Biochemist: The target is the HTH-type transcriptional repressor AseR from Bacillales.

Its sequence is: MERTGVSAREAVPVLKLFGDRTRLSIALMLYQRECCVCEMVDVLDMSQPAVSQHLRKLRDAKVIVEDRRGQWVYYRLNRKSEFFSLVEHILESISVQETFKQKMDNSKNQNQC

The starting nanobody, numbered sequentially along the chain, is: QVQLQESGGGLVQPGSSLRLSCAASGFTSKLSYEHWVRQAPGKGPEWVSSIFVRWGLTNYATSVKGRFSISRDNPSKTLYLQMNSLRPEDSAVYYCAADLPGGSGPGSLEFDYRGQGTQVTVSS

Folding the sequences together gives this model.
């Protein structure tokens, strides 16, 4: 499925959200795979309340979706949003440092959620 | 749309090796994770291995770690599974599968695309 372009009206809120380093990093993590809050806390070296505040903003804007599995909550990018093509292009344009890749790999292998 | 086609299955003896291939065609440029999943008769599907195409990171189920190796030839968009030291419990239909970005990742059985499978039978 392809959409040609995202209107400026749709793009501005997404771009403002991604103007924050933490929210951009969360999106980069979720571009690779689904994650729970504890993985984000570990990879981002931030407190859980701080991460949760950013997740709320991303969820309220429909950039991410959550899936409750018992007492754990997993997050994914909302691939069905009308602006997903913009999100995808932004994230594909960003290179990540090797340390970020290593933290993502280590977090999955630890199975913390 | 993406099409996945597996090949390389067969009947082999315990301790043998096999190499499975999976050719991807269609709009493959955005594939993110590619996986091998297997299903033995009367059992549920079991995740075997994954590769993250963009970074080349690989992951394996505990049951196959050290014996199986996943790889991808990016120019031909062909996914491989090298299976060494095969055991009777490895007998299954093997499927390749692929995700668009933002999927579940390694260990999940949710995929955006899946092939039709190739039979691997290990018997003495």
């Amino acid at each position: 499925m392809e959409r040609t372009g995202v209107s400026a009206r749709e793009a501005v809120p997404v771009l403002k959200l991604f103007g924050d380093r933490t929210r951009l990093s969360i999106a980069l993590m979720l571009y690779q795979r689904e994650c729970c809050v504890c993985e984000m806390v570990d990879v981002l070296d931030m407190s859980q309340p701080a991460v949760s505040q950013h997740l709320r903003k991303l969820r309220d804007a429909k950039v991410i979706v959550e899936d409750r599995r018992g007492q754990w909550v997993y997050y994914r990018l909302n691939r069905k949003s009308e602006f997903f093509s913009l999100v995808e292009h932004i994230l594909e344009s960003i290179s990540v440092q090797e340390t970020f890749k290593q933290k993502m790999d280590n977090s999955k292998n630890q199975n913390q959620c | 749309q993406v099409q996945l086609q597996e090949s390389g299955g067969g009947l082999v003896q315990p301790g043998s090796s096999l190499r499975l291939s999976c050719a991807a065609s269609g709009f493959t440029s955005k594939l993110s994770y590619e996986h091998w999943v297997r299903q033995a008769p009367g059992k549920g599907p079991e995740w075997v291995s994954s590769i993250f195409v963009r970074w080349g990171l690989t992951n394996y189920a505990t049951s196959v770690k050290g014996r199986f190796s996943i790889s991808r030839d990016n120019p031909s968009k062909t996914l491989y599974l090298q299976m060494n030291s095969l055991r009777p419990e490895d007998s299954a239909v093997y499927y390749c599968a692929a995700d668009l970005p933002g999927g579940s990742g390694p260990g999940s059985l949710e995929f955006d695309y899946r092939g039709q499978g190739t039979q691997v039978t290990v018997s003495s």

Structural biologist: All the structures and outcomes here are computed predictions, and none is confirmed by experiment.

Biochemist: What does the first step, Leu100Asn + Pro101Ser in the binder's CDR3, do?

Structural biologist: It gives a predicted loss. In the starting design, both residues hydrogen-bond through their backbones to the target's Arg79, and Pro101 rests against the target's Tyr31. The variant has no reliable pose. Small polar residues may loosen the loop, but the two effects cannot be separated here.

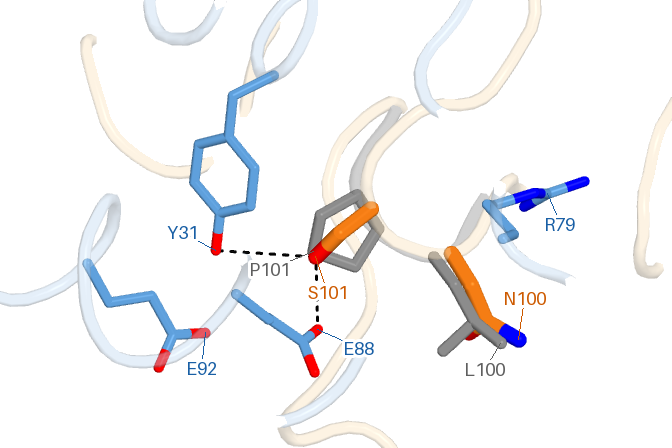
Leu100Asn + Pro101Ser near target Tyr31 and Arg79, with old side chains in gray, new ones in orange and target residues in blue. Only one of the repeated predictions is pictured each time, with dashes for its possible hydrogen bonds; the text follows the consensus of the predictions, so the two can differ.

Biochemist: What about Gly102Asn, next along the loop?

Structural biologist: That is also a predicted loss. The glycine forms a backbone-to-backbone hydrogen bond with the target's Tyr31, and with asparagine the binder cannot be placed with confidence. Such a close approach probably leaves little room for a side chain.

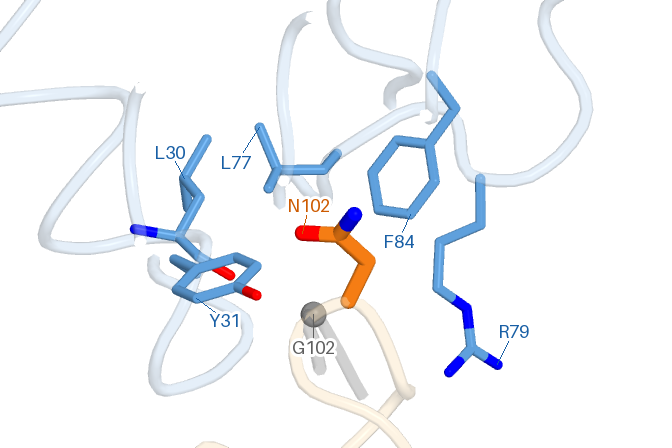
Gly102Asn laid onto the earlier pose, near target Leu30 and Tyr31.

Biochemist: And Gly102Met?

Structural biologist: Again a predicted loss, with no dependable pose to show the bond to the target's Tyr31. Since a polar and a hydrophobic replacement both fall short, I infer that glycine's small size or backbone freedom is what matters.

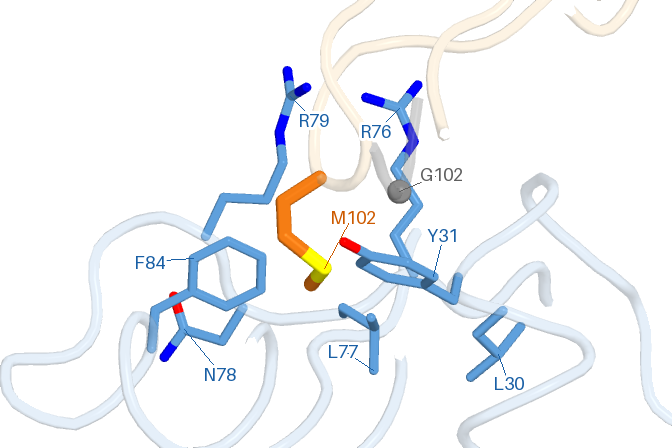
Gly102Met laid onto the earlier pose, near target Tyr31, Leu77 and Phe84.

Biochemist: How does Ser104Trp + Asp112Trp fare?

Structural biologist: It comes out as a predicted loss. In CDR3, Ser104 hydrogen-bonds to the target's Arg76, and Asp112 forms a salt bridge with the target's Arg79. The tryptophans add bulk and remove a negative charge, and the placement becomes uncertain. Either substitution could be responsible.

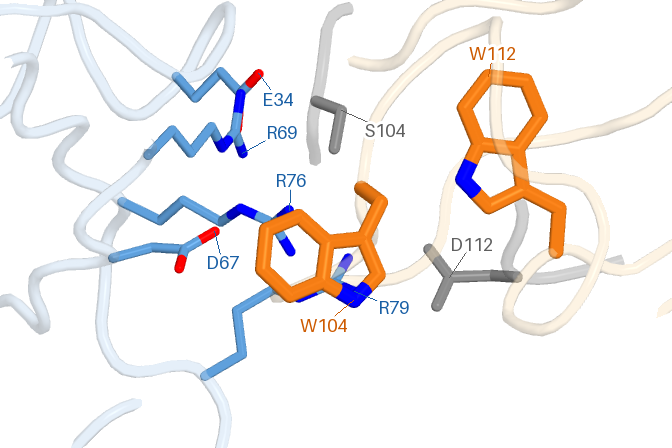
Ser104Trp + Asp112Trp laid onto the earlier pose, near target Arg76 and Arg79.

Biochemist: What happens with Leu100Gln alone?

Structural biologist: A predicted loss follows. Leucine's hydrogen bond to the target's Arg79 uses the backbone, which glutamine also has, so that contact doesn't explain why the pose turns unreliable. Perhaps a more hydrophobic side chain helps shape the loop.

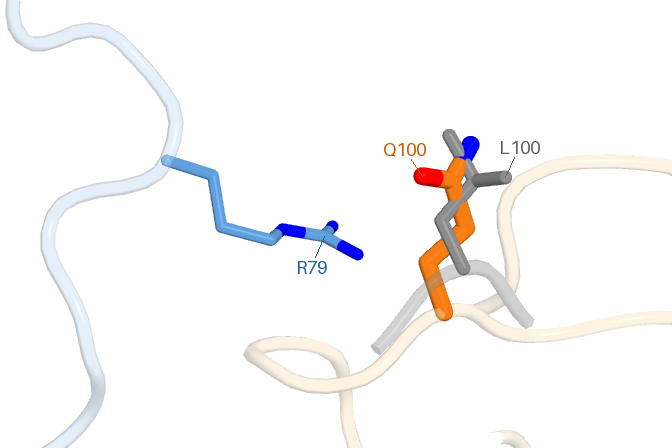
Leu100Gln laid onto the earlier pose, beside target Arg79.

Biochemist: In CDR2, what does Trp55Phe do?

Structural biologist: It brings a predicted loss. The tryptophan lies against the target's Gln32, Val96, Phe100 and Lys101, whereas the phenylalanine variant has no clear placement. A smaller aromatic ring may cover too little of this partly hydrophobic patch.

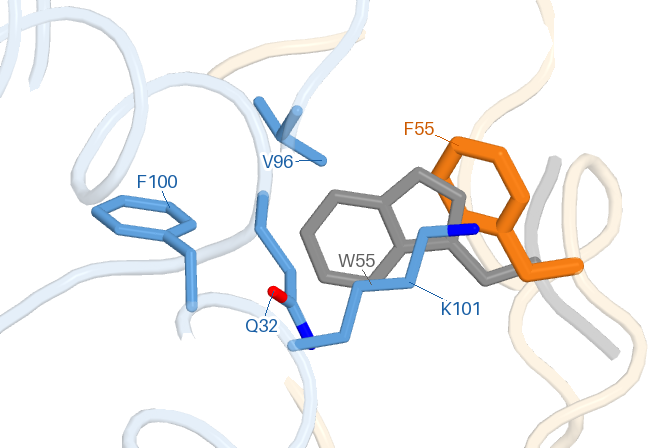
Trp55Phe laid onto the earlier pose, near target Gln32, Val96, Phe100 and Lys101.

Biochemist: And Trp55Lys?

Structural biologist: Another predicted loss, so the starting sequence remains the best design so far. No trustworthy pose emerges. Lysine lacks the broad ring and would bring a positive charge near the target's Lys101, both plausible costs.

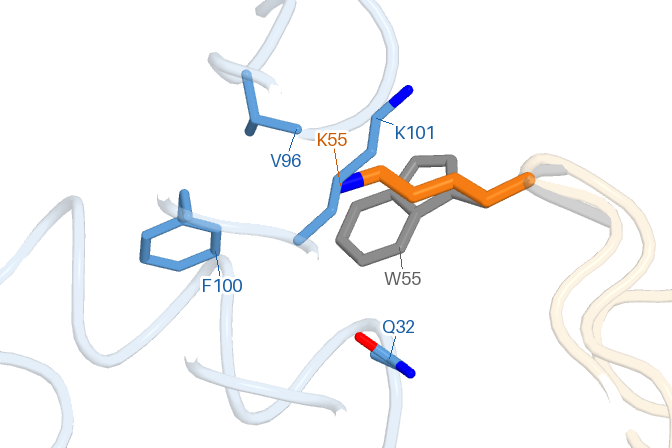
Trp55Lys laid onto the earlier pose, near target Phe100 and Lys101.

Biochemist: What comes of Phe52Asn, in the same loop?

Structural biologist: A large predicted gain, making this the best design so far. Phenylalanine only leans on the target's Gln32, while asparagine hydrogen-bonds to it, which suggests that this amide prefers a compact polar partner here. The binder's Tyr33 gives up its hydrogen bond and packing with that glutamine. Meanwhile, binder Arg54 gains a salt bridge to target Glu92, and binder Leu57 settles against target Lys101, so the benefit may be spread across the interface.

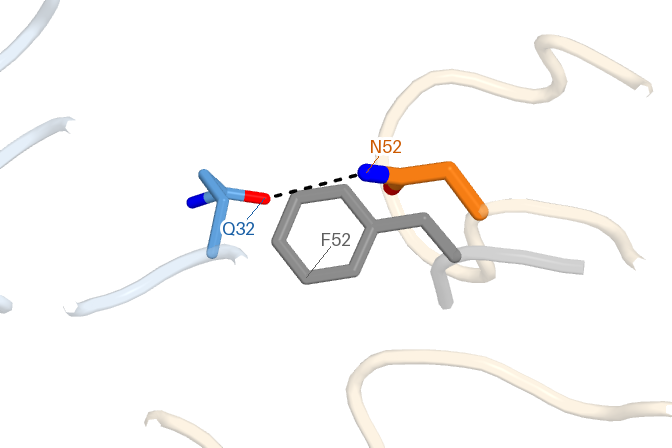
Phe52Asn beside target Gln32.

Biochemist: With Asn52 carried forward, how does Trp55Glu + Pro101Val do?

Structural biologist: The predicted loss is large. In the best design so far, Trp55 also reaches the target's Met104, and Pro101 still meets the target's Tyr31 and Arg79. The variant cannot be positioned reliably. A carboxylate facing hydrophobic residues and a less constrained CDR3 could both contribute.

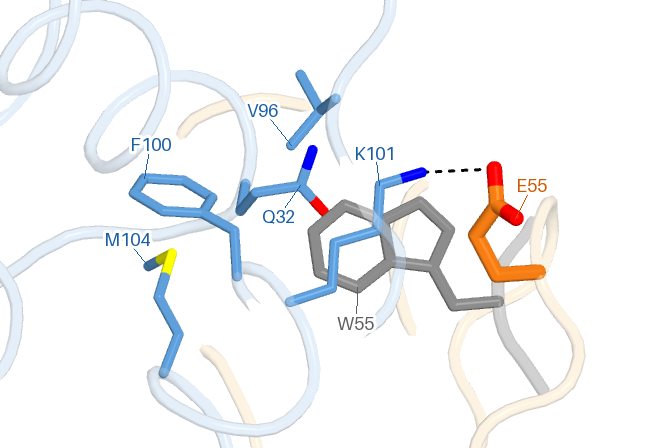
The Trp55Glu substitution near target Val96, Phe100 and Met104.

Biochemist: What about Trp55Tyr?

Structural biologist: That is a large predicted loss too. Tyrosine touches the target's Glu98 and Lys101 and hydrogen-bonds to the lysine, but leaves the target's Gln32, Val96, Phe100 and Met104. The binder also loses the Asn52 hydrogen bond, the Arg54 salt bridge and the Leu57 packing, and its Arg54 ends up near the like charge of target Lys101. Tryptophan's double ring seems to seat the whole of CDR2.

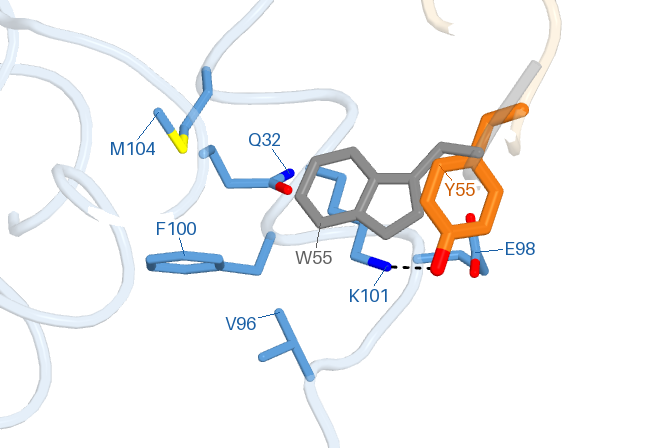
Trp55Tyr near target Glu98, Phe100 and Lys101.

Biochemist: How does Leu100Tyr compare?

Structural biologist: The prediction is essentially unchanged, and leucine stays. In this background, either residue only grazes the target's Arg79, which may be why another largely hydrophobic side chain is tolerated. Binder Ser104 picks up a contact with target Glu34, to no evident benefit.

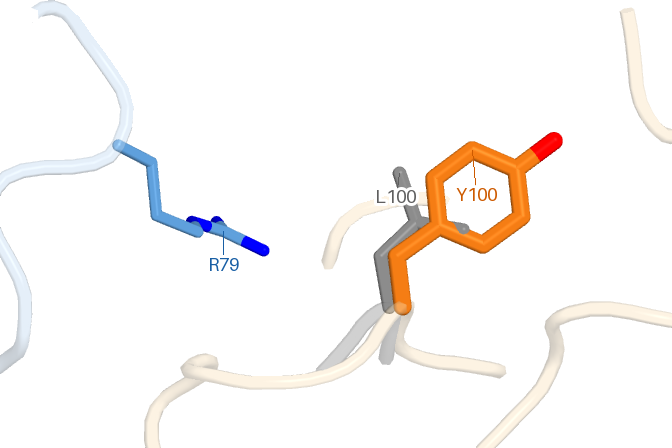
Leu100Tyr beside target Arg79.

Biochemist: And Tyr33Gln + Trp55Lys?

Structural biologist: This step gives a large predicted loss. It removes the CDR1 tyrosine that now rests on the target's Arg33, along with the tryptophan on the hydrophobic patch, and the pose is uncertain. Trp55Lys is already unfavorable alone, so this says little about glutamine at position 33.

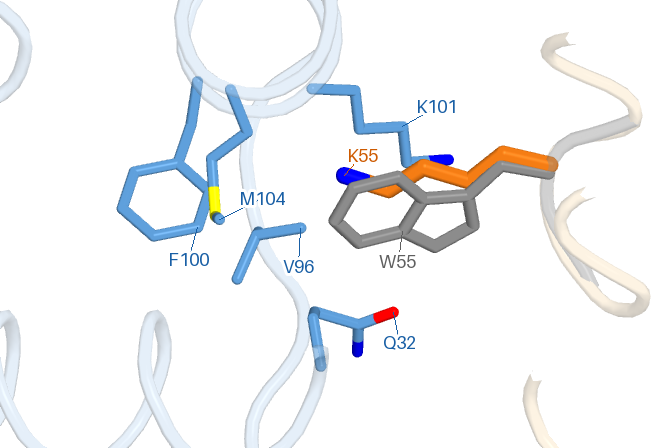
The Trp55Lys substitution laid onto the earlier pose, near target Phe100, Lys101 and Met104.

Biochemist: What does Gly103Asp do?

Structural biologist: It produces a large predicted loss. This CDR3 glycine pairs its backbone with that of the target's Glu34, and the variant finds no convincing pose. Aspartate may crowd the pairing, restrict the loop or be repelled by the glutamate.

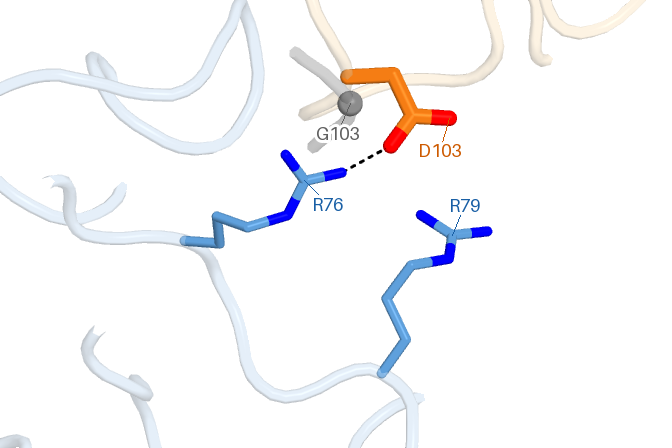
Gly103Asp near target Arg76 and Arg79.

Biochemist: How about Tyr33Phe + Ser104Gly?

Structural biologist: Together they give a predicted gain, and both join the best design so far. Tyrosine's packing on the target's Arg33 gives way to phenylalanine's light touch on target Gln32 and Arg33. Serine's hydrogen bond to target Arg76 disappears, and glycine just brushes target Arg33, Glu34 and Arg76. These lighter contacts don't explain the gain. Glycine might ease the loop's turn, but neither substitution is tested alone.

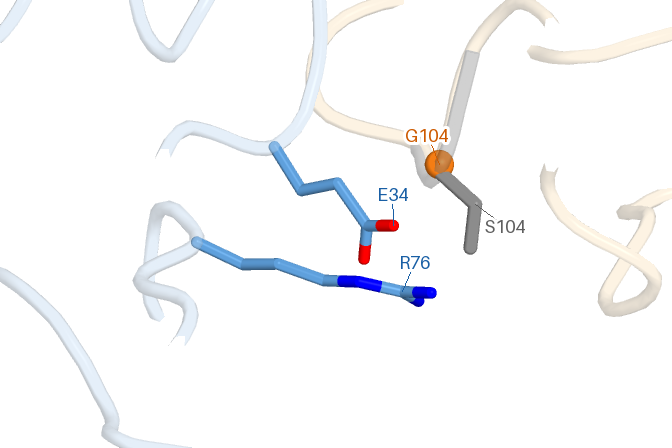
The Ser104Gly substitution near target Glu34 and Arg76.

Biochemist: What is the effect of Ser32Ile in CDR1?

Structural biologist: It is a predicted gain and is carried forward. Serine hardly reaches the target's Gln32, whereas isoleucine fits against both that residue and the target's Tyr31. The larger, branched side chain probably fills space beside the aromatic ring.

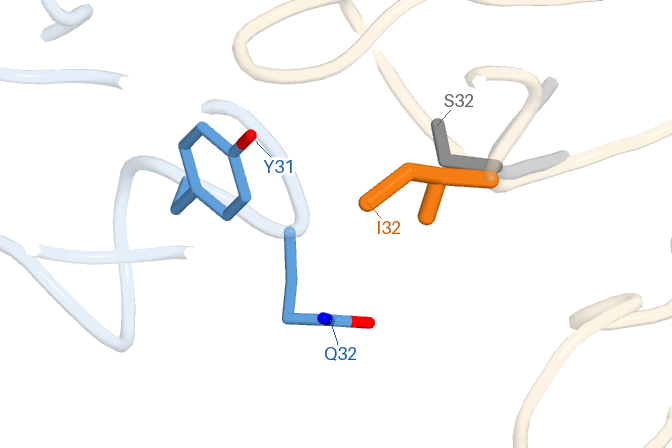
Ser32Ile beside target Tyr31 and Gln32.

Biochemist: And Leu57Arg + Asp112Glu?

Structural biologist: The pair shows a large predicted loss. Binder Leu57 lies along target Lys101 and Asp105, and binder Asp112 pairs with target Arg79, but the variant has no secure placement. The new arginine might repel the lysine, or glutamate's extra length might upset the salt bridge.

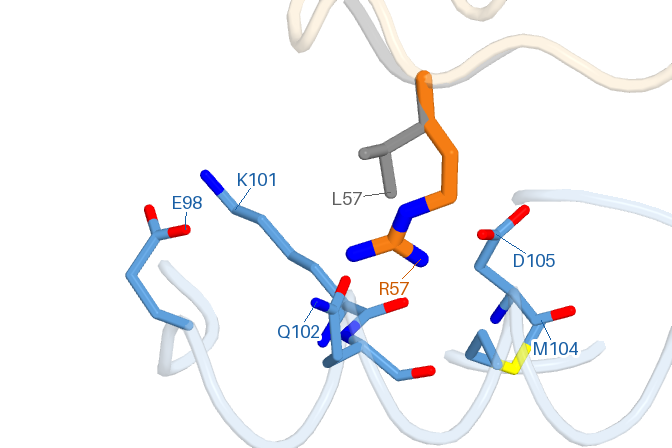
The Leu57Arg substitution laid onto the earlier pose, near target Lys101 and Asp105.

Biochemist: What happens with Pro101Ile?

Structural biologist: The result is a predicted loss. Isoleucine keeps the contact with the target's Tyr31 and the backbone bond to its Arg79, and even reaches its Phe84 and Glu88. The contacts therefore don't account for the outcome. Proline's rigidity may be worth more than the added packing.

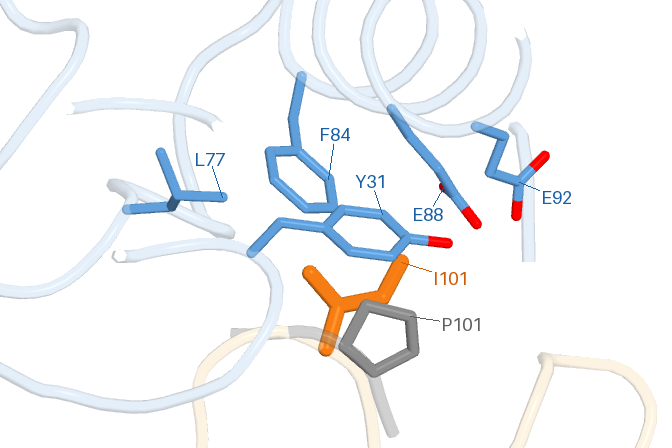
Pro101Ile near target Tyr31, Phe84 and Glu88.

Biochemist: What about Asp99Asn?

Structural biologist: It leads to a predicted loss. Neither residue touches the target consistently, yet binder Ile32 loses contact with target Tyr31, and binder Glu110 comes near the like charge of target Glu34. The aspartate may act indirectly, by organizing CDR3.

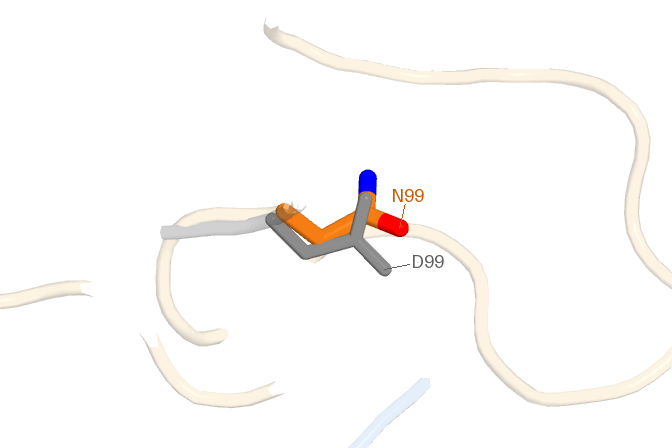
Asp99Asn, with no target residue close enough to be drawn.

Biochemist: How does Phe33Gln + Leu57Ser fare?

Structural biologist: It registers a predicted loss. Glutamine replaces a faint contact with a hydrogen bond to the backbone of target Gln32, and serine trades leucine's packing for a hydrogen bond to target Asp105. Binder Ser108 also bonds to target Glu34. However, binder Asn59 loses its bonds to target Asp105 and Asn109, and binder Pro106 loses its backbone bond to target Lys108. The new bonds apparently fail to compensate, though neither substitution can be singled out.

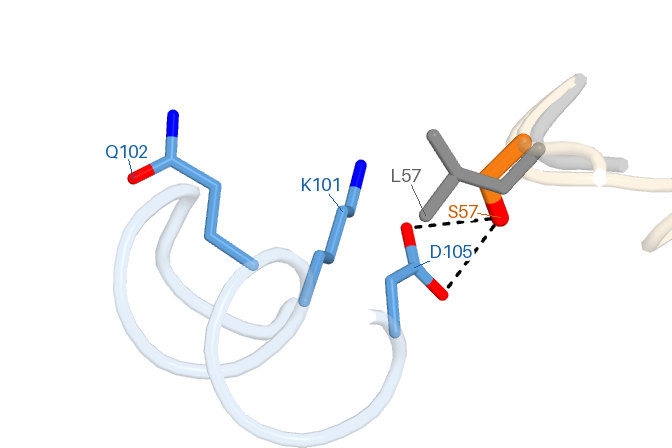
The Leu57Ser substitution near target Lys101, Gln102 and Asp105.

Biochemist: Which design ranks highest overall?

Structural biologist: The one carrying Ser32Ile + Tyr33Phe + Phe52Asn + Ser104Gly, a large predicted gain over the start, with a confidently modelled interface.

Its sequence is: QVQLQESGGGLVQPGSSLRLSCAASGFTSKLIFEHWVRQAPGKGPEWVSSINVRWGLTNYATSVKGRFSISRDNPSKTLYLQMNSLRPEDSAVYYCAADLPGGGGPGSLEFDYRGQGTQVTVSS

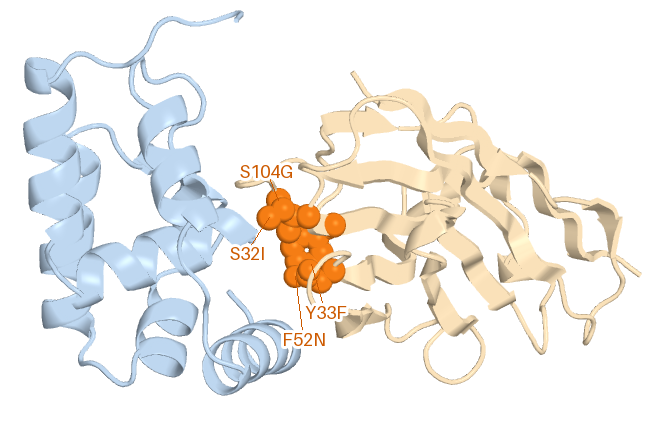
The whole final complex, with the target in pale blue, the binder in pale orange and side chains that differ from the start as orange spheres.

Biochemist: So what does this target want from a binder?

Structural biologist: In CDR2, the predictions favor tryptophan at 55, covering the target's Val96, Phe100 and Met104, with leucine at 57 alongside. They prefer a small hydrogen-bonding asparagine at 52 for the target's Gln32 and, in CDR1, a hydrophobic isoleucine at 32 against the target's Tyr31.

In CDR3, they favor proline at 101 and glycines at 102 and 103, whose backbones bond to the target's Arg79, Tyr31 and Glu34, respectively. The binder's Asp99 is worth keeping, its position 100 accepts leucine or tyrosine, and its Phe33 and Gly104 are supported only as a pair.

Around these, binder Lys30 and Arg54 form salt bridges with target Glu88 and Glu92, and binder Glu110 and Asp112 with target Arg76 and Arg79. Binder Asn59 and Pro106 hold the target helix bearing Asp105, Lys108 and Asn109. None of these surrounding positions is tested by itself.

The predictions argue against replacing the binder's Trp55, even with another aromatic, adding side chains at 102 or 103, putting a polar amide at 100, or giving up Pro101 for extra packing.